# Reading the interface between a minibinder and FliS

The starting design is a 67-residue minibinder whose four helices lie against the helical surface of its target, the flagellar export chaperone FliS from Bacillota. All structures and binding effects described here are computed; none has been measured.

Target sequence: MYATQKAYSQAGNAYKTNEIMTASAKKLVIMLYEGAVKFLKLAKLSMADGNIEKTHQSIVKAQNILTELMSTLNFEEGGDIAKNLMALYEYMYQKTIRANVEKNPEHLDEVITFLEDLRDTWNQL

Starting design: MSRRYDFSEEDEEEVARYFPGMSANEFLDELEDLLENREPARRLLRSLSAEEWREALRRFLGEEEEQ

Folding the sequences together gives this model.
Amino acid sequence: MYATQKAYSQAGNAYKTNEIMTASAKKLVIMLYEGAVKFLKLAKLSMADGNIEKTHQSIVKAQNILTELMSTLNFEEGGDIAKNLMALYEYMYQKTIRANVEKNPEHLDEVITFLEDLRDTWNQL
Amino acid sequence: MSRRYDFSEEDEEEVARYFPGMSANEFLDELEDLLENREPARRLLRSLSAEEWREALRRFLGEEEEQ
């Protein structure tokens, strides 16, 4: 009885995970923005704990996501849009550097707000 | 995979809103696995049109749609 319920629960989780991996491009964008938000929030918690190594590791993971977003820009077709997004992503990247150097979570708060707004925008499209 | 941190209830709800049935830690593990094989993700992201990005950017800035 309970083994059957456990099997259904595990299958449901795997099914939802596969659904995420097969999601549309919009879902992947949302996944990248949400992931960056979560890594930066983790960095803030690690800063509050004084854990310099975890702070750095979490920031780098967010930076890797920003780099992936930058790598997808199409300057040949995107024109001003691609330039504006590149500038925004570069600004956010620089803010994460400053946050890590200064151990100042306020820089991360700003980046988190940008990423949350972008995430929410894509969810509305 | 190990738990890395206890995310707040709000953070867990944010993840669940977009990815039902996942904890924030599970979500991050899946994302990192995806990024280890980045070429399929890049192809998918590049399929988004300039118009979709323009609309997203306008809404992001736009609390200024012409407002």

The binder's first helix pairs acidic side chains with target K38, K41 and R119. Its second covers target M31, G35 and F39, its third runs past target L28, E68 and T72, and its fourth rests against target L85, L88 and W122.

Each design is made from, and compared with, the best one so far, called the parent sequence. Substitutions are always in the binder, and FliS residues are marked "target".

## The central helices and their flanks

Q: True or false: the F27D, A56S design is predicted to outperform the starting sequence in binding FliS.

A: False, it is predicted to do far worse. In the parent sequence, F27 lies against target M31, E34 and G35, and A56 meets target W122. The variant cannot be placed reliably, so its contacts are unknown. Burying a charge where a ring sat is probably costly, though serine may also contribute.

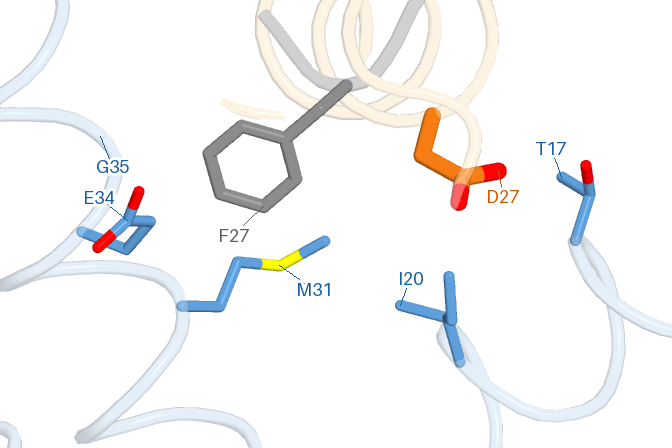
F27D, laid onto the earlier pose near target M31, E34 and G35, with the old side chain gray, the new one orange and target residues blue. Here and below, any dashes link polar atoms that lie close in one sampled model; only those that persist from model to model count as bonds in the text.

Q: Does A41L make this a weaker predicted binder?

A: No, a stronger one. Alanine in helix 3 only grazes target L28, whereas leucine rests against it and reaches target E68. The larger nonpolar side chain probably fills spare room, outweighing binder L45's lost contact with target V29. A41L is carried forward.

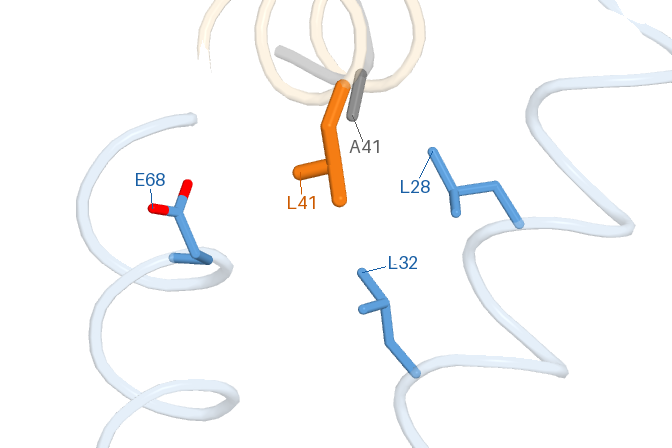
A41L beside target L28, L32 and E68.

Q: True or false: F19S with L41F strengthens predicted binding.

A: False; modelled binding gets far weaker. Serine gives up the loop contacts that F19 makes with target K27, I30 and M31, and neighboring binder Y18 loses its hydrogen bonds to target R119 and D120. F41 keeps leucine's partners and adds target L32, so the missing loop ring is the likelier cause, although neither substitution is tested alone.

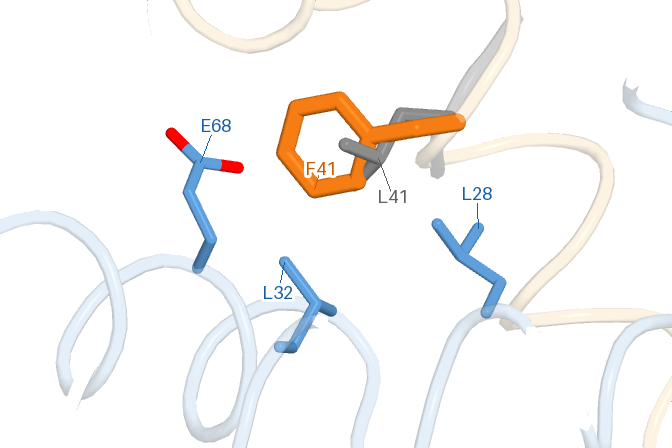
L41F beside target L28, L32 and E68.

Q: Should we expect the F7L, S47A design to bind worse than the parent sequence?

A: No, predicted binding is about the same. Leucine at loop position 7 touches target K38 and L42 as phenylalanine does, suggesting that a ring is optional there. S47 in helix 3 only brushes target M21 and A25, so alanine has little to lose. The parent sequence stays.

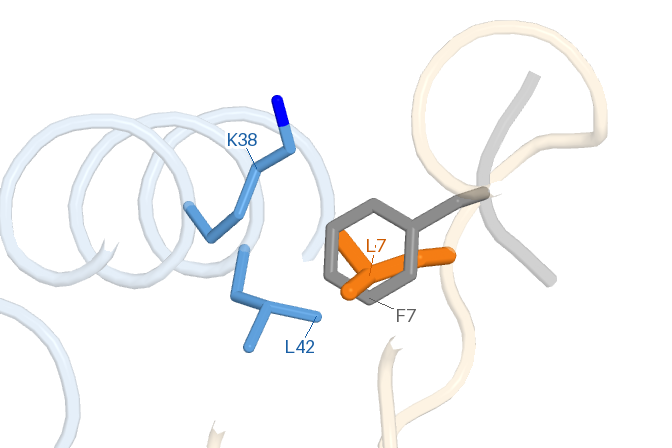
F7L beside target K38 and L42.

Q: True or false: the D6Y, A56I design is expected to outperform the parent sequence.

A: False, its predicted binding is far poorer. Either residue at loop position 6 hardly reaches target L45. In helix 4, I56 adds target T121 and L125 to alanine's contact with target W122, but binder L57 loses target N84. The branched side chain may stop the helix from settling closely, despite touching more residues.

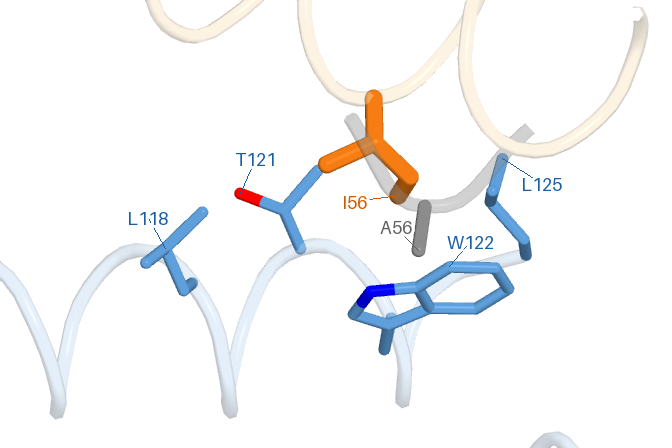
A56I among target L118, T121, W122 and L125.

Q: Do L28S and L41R make this a weaker predicted binder?

A: Yes, much weaker. Serine in helix 2 abandons leucine's contacts with target K38 and F39. R41 forms a salt bridge with target E68 but leaves target L28. Both substitutions remove nonpolar contact, and the new charge pair apparently cannot compensate.

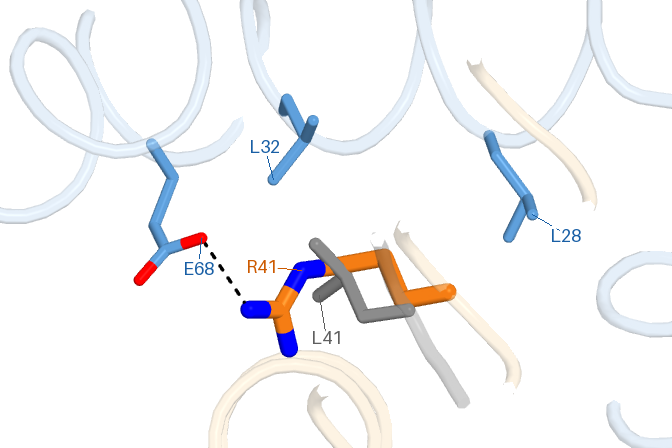
L41R beside target L28, L32 and E68.

## Around target R119, E68 and W122

Q: True or false: Y18F with R38P strengthens predicted binding.

A: True, modelled binding improves. In helix 1, F18 keeps the ring contacts with target I30, R119 and N123 and the backbone hydrogen bond to target K27. Tyrosine's hydrogen bonds to target R119 and D120 disappear, while binder R17 gains a salt bridge to target D120.

In helix 3, P38 rests against target E68 in place of arginine's salt bridge, and binder L41 and R42 no longer press against that glutamate. Proline may steady the start of the helix, but the contacts do not clearly explain the gain. Both substitutions are carried forward.

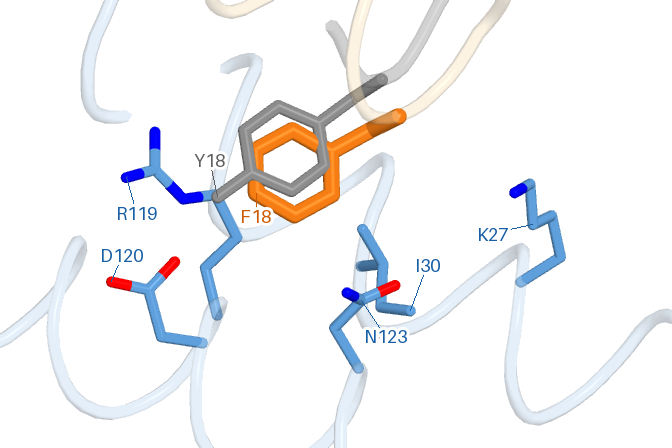
Y18F among target K27, I30, R119, D120 and N123.

Q: Should the L41Y, R42Y design be expected to bind worse than the parent sequence?

A: Yes, it is predicted to bind worse. Both helix 3 tyrosines hydrogen-bond to target E68, and Y42 lies against target S71 and T72. These interactions seem a poor exchange for leucine's contact with target L28 and arginine's salt bridge to target E68.

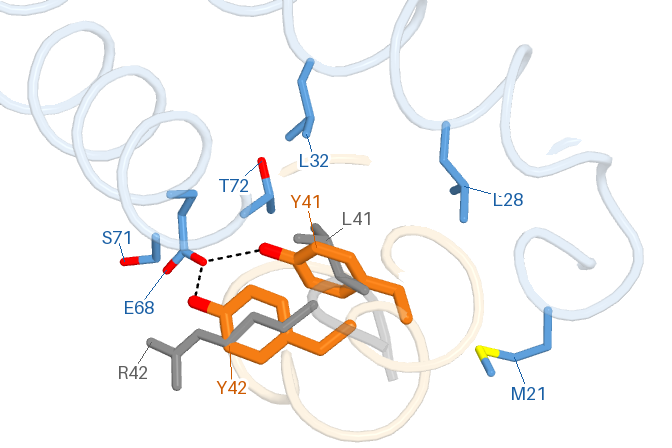
L41Y and R42Y near target L28, E68, S71 and T72.

Q: True or false: the E26D, L48F design would surpass the parent sequence in predicted binding.

A: False, it would fall far short. Position 26 in helix 2 goes from marginal contact to none that persists. In the loop before helix 4, F48 retains target A25 and W122 and adds target K26 and V29. The ring may crowd a site suited to leucine, but the contacts alone do not explain so large a drop.

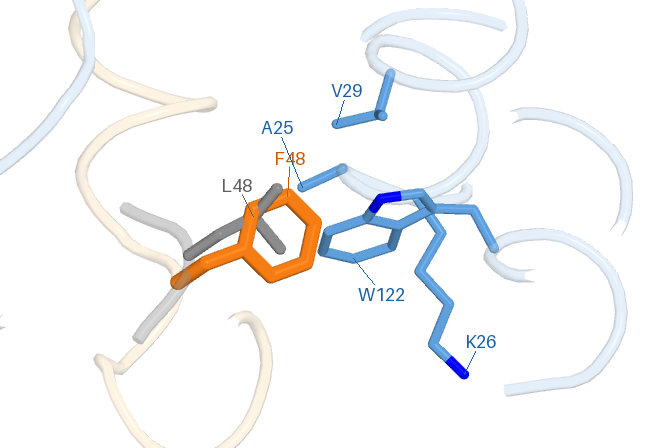
L48F among target A25, K26, V29 and W122.

Q: Do R17K and F18M weaken predicted binding?

A: Yes, it is weaker. K17 loses arginine's salt bridge to target D120. M18 keeps the backbone hydrogen bond but moves from target I30, R119 and N123 to target M31 and E34. Binder E14 also loses its salt bridges to target K38 and K41, suggesting that helix 1 sits less well.

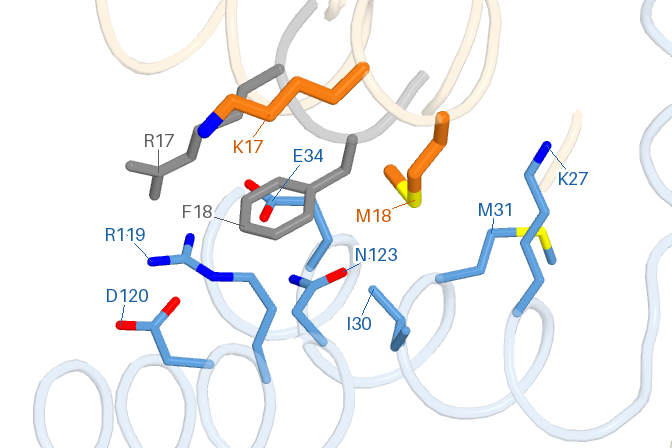
R17K and F18M near target I30, M31, E34, R119 and D120.

## The outer helices and the patch at target M21

Q: True or false: L34H with L57W strengthens predicted binding.

A: True, computed binding improves. In helix 2, L34 only skims target L28 and M31, whereas histidine settles against target M21. In helix 4, W57 keeps leucine's contacts with target I81, N84 and L85 and extends to target L88, plausibly covering more nonpolar surface. Binder A50 now meets target E77, whose backbone accepts a hydrogen bond from binder R54, although binder R17 loses its salt bridge. Both substitutions join the parent sequence.

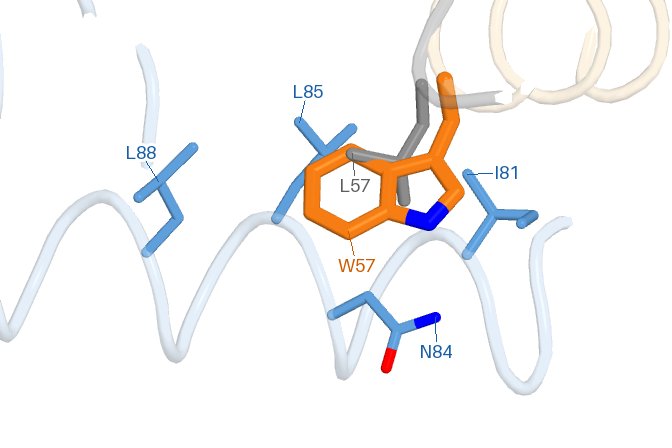
L57W beside target I81, N84, L85 and L88.

Q: Should we expect the Y5R, F18Y design to bind worse than the parent sequence?

A: No, the predictions are about level. R5 touches target L42 from its loop, as tyrosine does. Y18 keeps the ring contacts and restores hydrogen bonds to target R119 and D120. Unless the substitutions offset each other, those bonds add little, perhaps because they replace bonds to water. Neither substitution is kept.

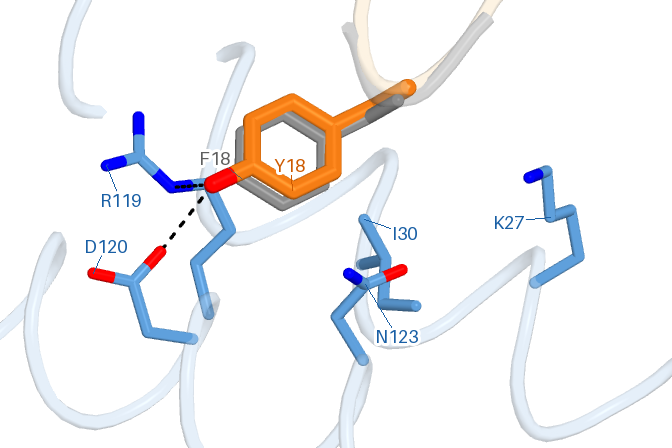
F18Y among target K27, I30, R119, D120 and N123.

Q: True or false: the E14V, F18T design is predicted to outperform the parent sequence.

A: False, it is predicted to bind far less well. V14 touches target E34 but cannot make glutamate's salt bridges to target K38, K41 and R119. T18 touches only target K27, losing the ring contacts and backbone hydrogen bond. Removing a negative charge near target E34 and E116 apparently does not repay these losses along helix 1.

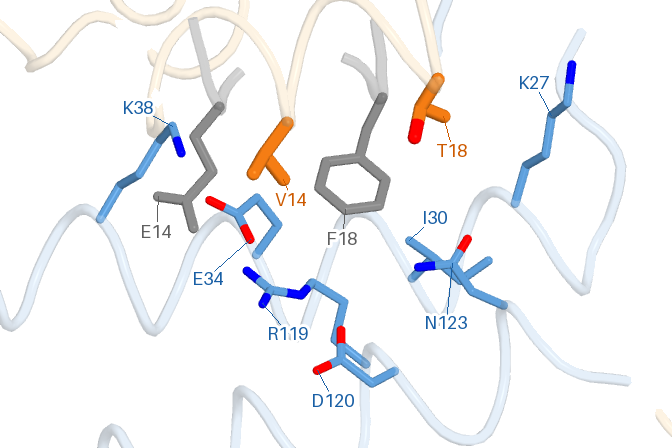
E14V and F18T near target K27, I30, E34, K38 and R119.

Q: Do F18Y and H34F make this a weaker predicted binder?

A: Yes, weaker. Y18 retains phenylalanine's contacts, this time without extra hydrogen bonds. F34 spreads beyond target M21 to target I20, L28 and M31, while binder F19 loses target I30. Since F18Y is tolerated alongside Y5R, suspicion falls on F34, which may disturb its neighbors, but its effect is not isolated.

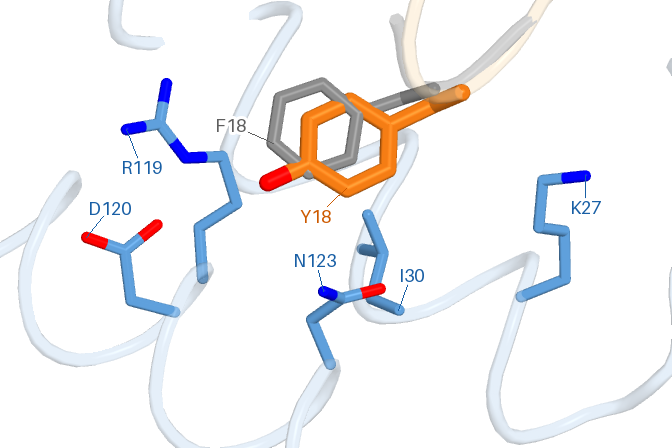
F18Y beside target K27, I30, R119, D120 and N123.

Q: True or false: W57L strengthens predicted binding.

A: False; modelled binding gets weaker. Leucine still meets target I81, N84 and L85 but falls short of target L88, and binder A50 and R54 lose their hold on target E77. This lone reversal shows that tryptophan itself helps the prediction, while leaving the contribution of H34 unsettled. W57 stays.

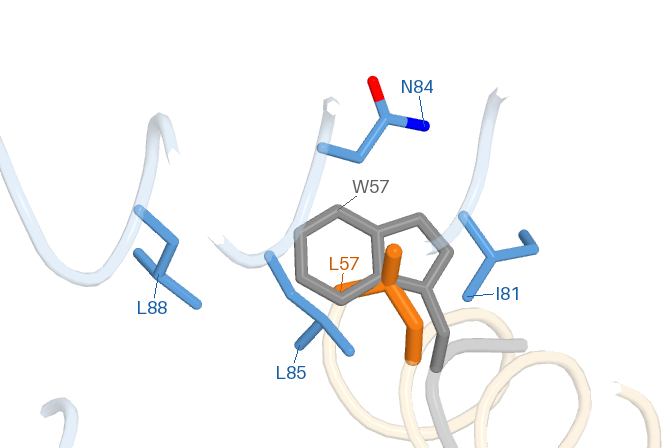
W57L beside target I81, N84, L85 and L88.

Q: Should the D11Y, R54V design be expected to bind worse than the parent sequence?

A: Yes, it is predicted to bind far worse. Y11 in helix 1 still touches target K38 but lacks aspartate's salt bridges to target K38 and K41. V54 in helix 4 stays against target I81 but has no side-chain donor for the backbone of target E77. Either polar loss, or both, could account for the drop.

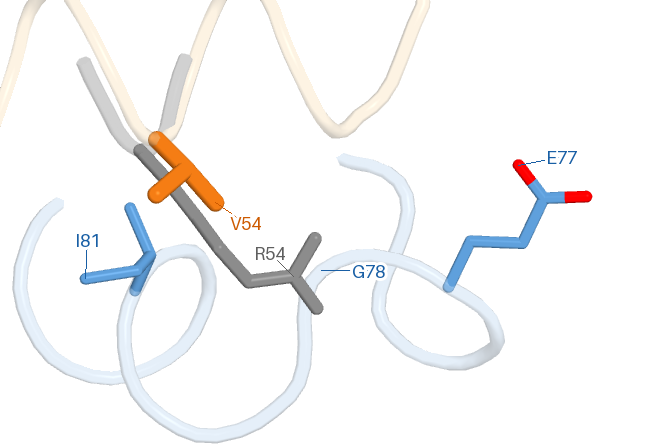
R54V beside target E77, G78 and I81.

## What FliS wants from a binder

The best design overall carries Y18F, L34H, R38P, A41L and L57W. It is predicted to bind far better than the starting design, and its interface is modelled with confidence.

Final design: MSRRYDFSEEDEEEVARFFPGMSANEFLDELEDHLENPEPLRRLLRSLSAEEWREAWRRFLGEEEEQ

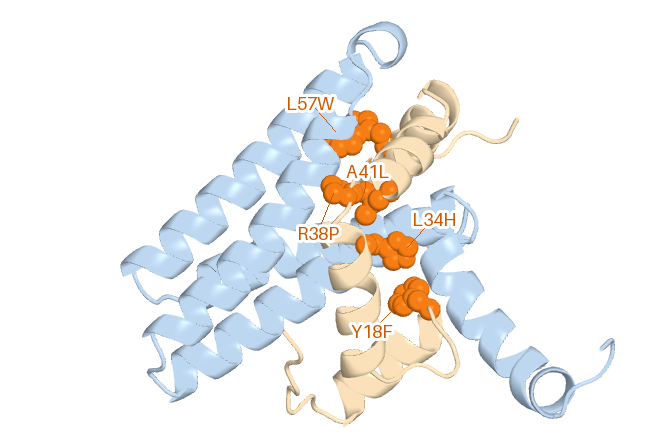
The whole final complex, with the target pale blue, the binder pale orange and side chains that differ from the start as orange spheres.

The predictions favor a broad nonpolar interface with side chains sized to their sites. The clearest evidence supports leucine at binder position 41, against target L28, and tryptophan at 57, reaching target L88. Paired substitutions suggest keeping a ring at 18, either phenylalanine or tyrosine, along with F19 and F27 around target M31 and binder L28 against target F39. Binder L31, L44, L45, W53 and F60 also line the interface but are never varied. H34 and P38 belong to improved designs without being individually tested, and position 7 appears to accept leucine as readily as phenylalanine.

Around this core, the predictions favor acidic residues at binder 11 and 14 facing target K38 and K41, and arginines at binder 42 and 54 for target E68 and the backbone of target E77, respectively.

They argue against small polar replacements for the nonpolar anchors, against removing those charged side chains, and against extra bulk at binder 34, 48 and 56, although each warning rests on paired substitutions. Several designs touch more of FliS at the substituted site yet fare worse, so the predictions appear to favor fit and matching chemistry over sheer size.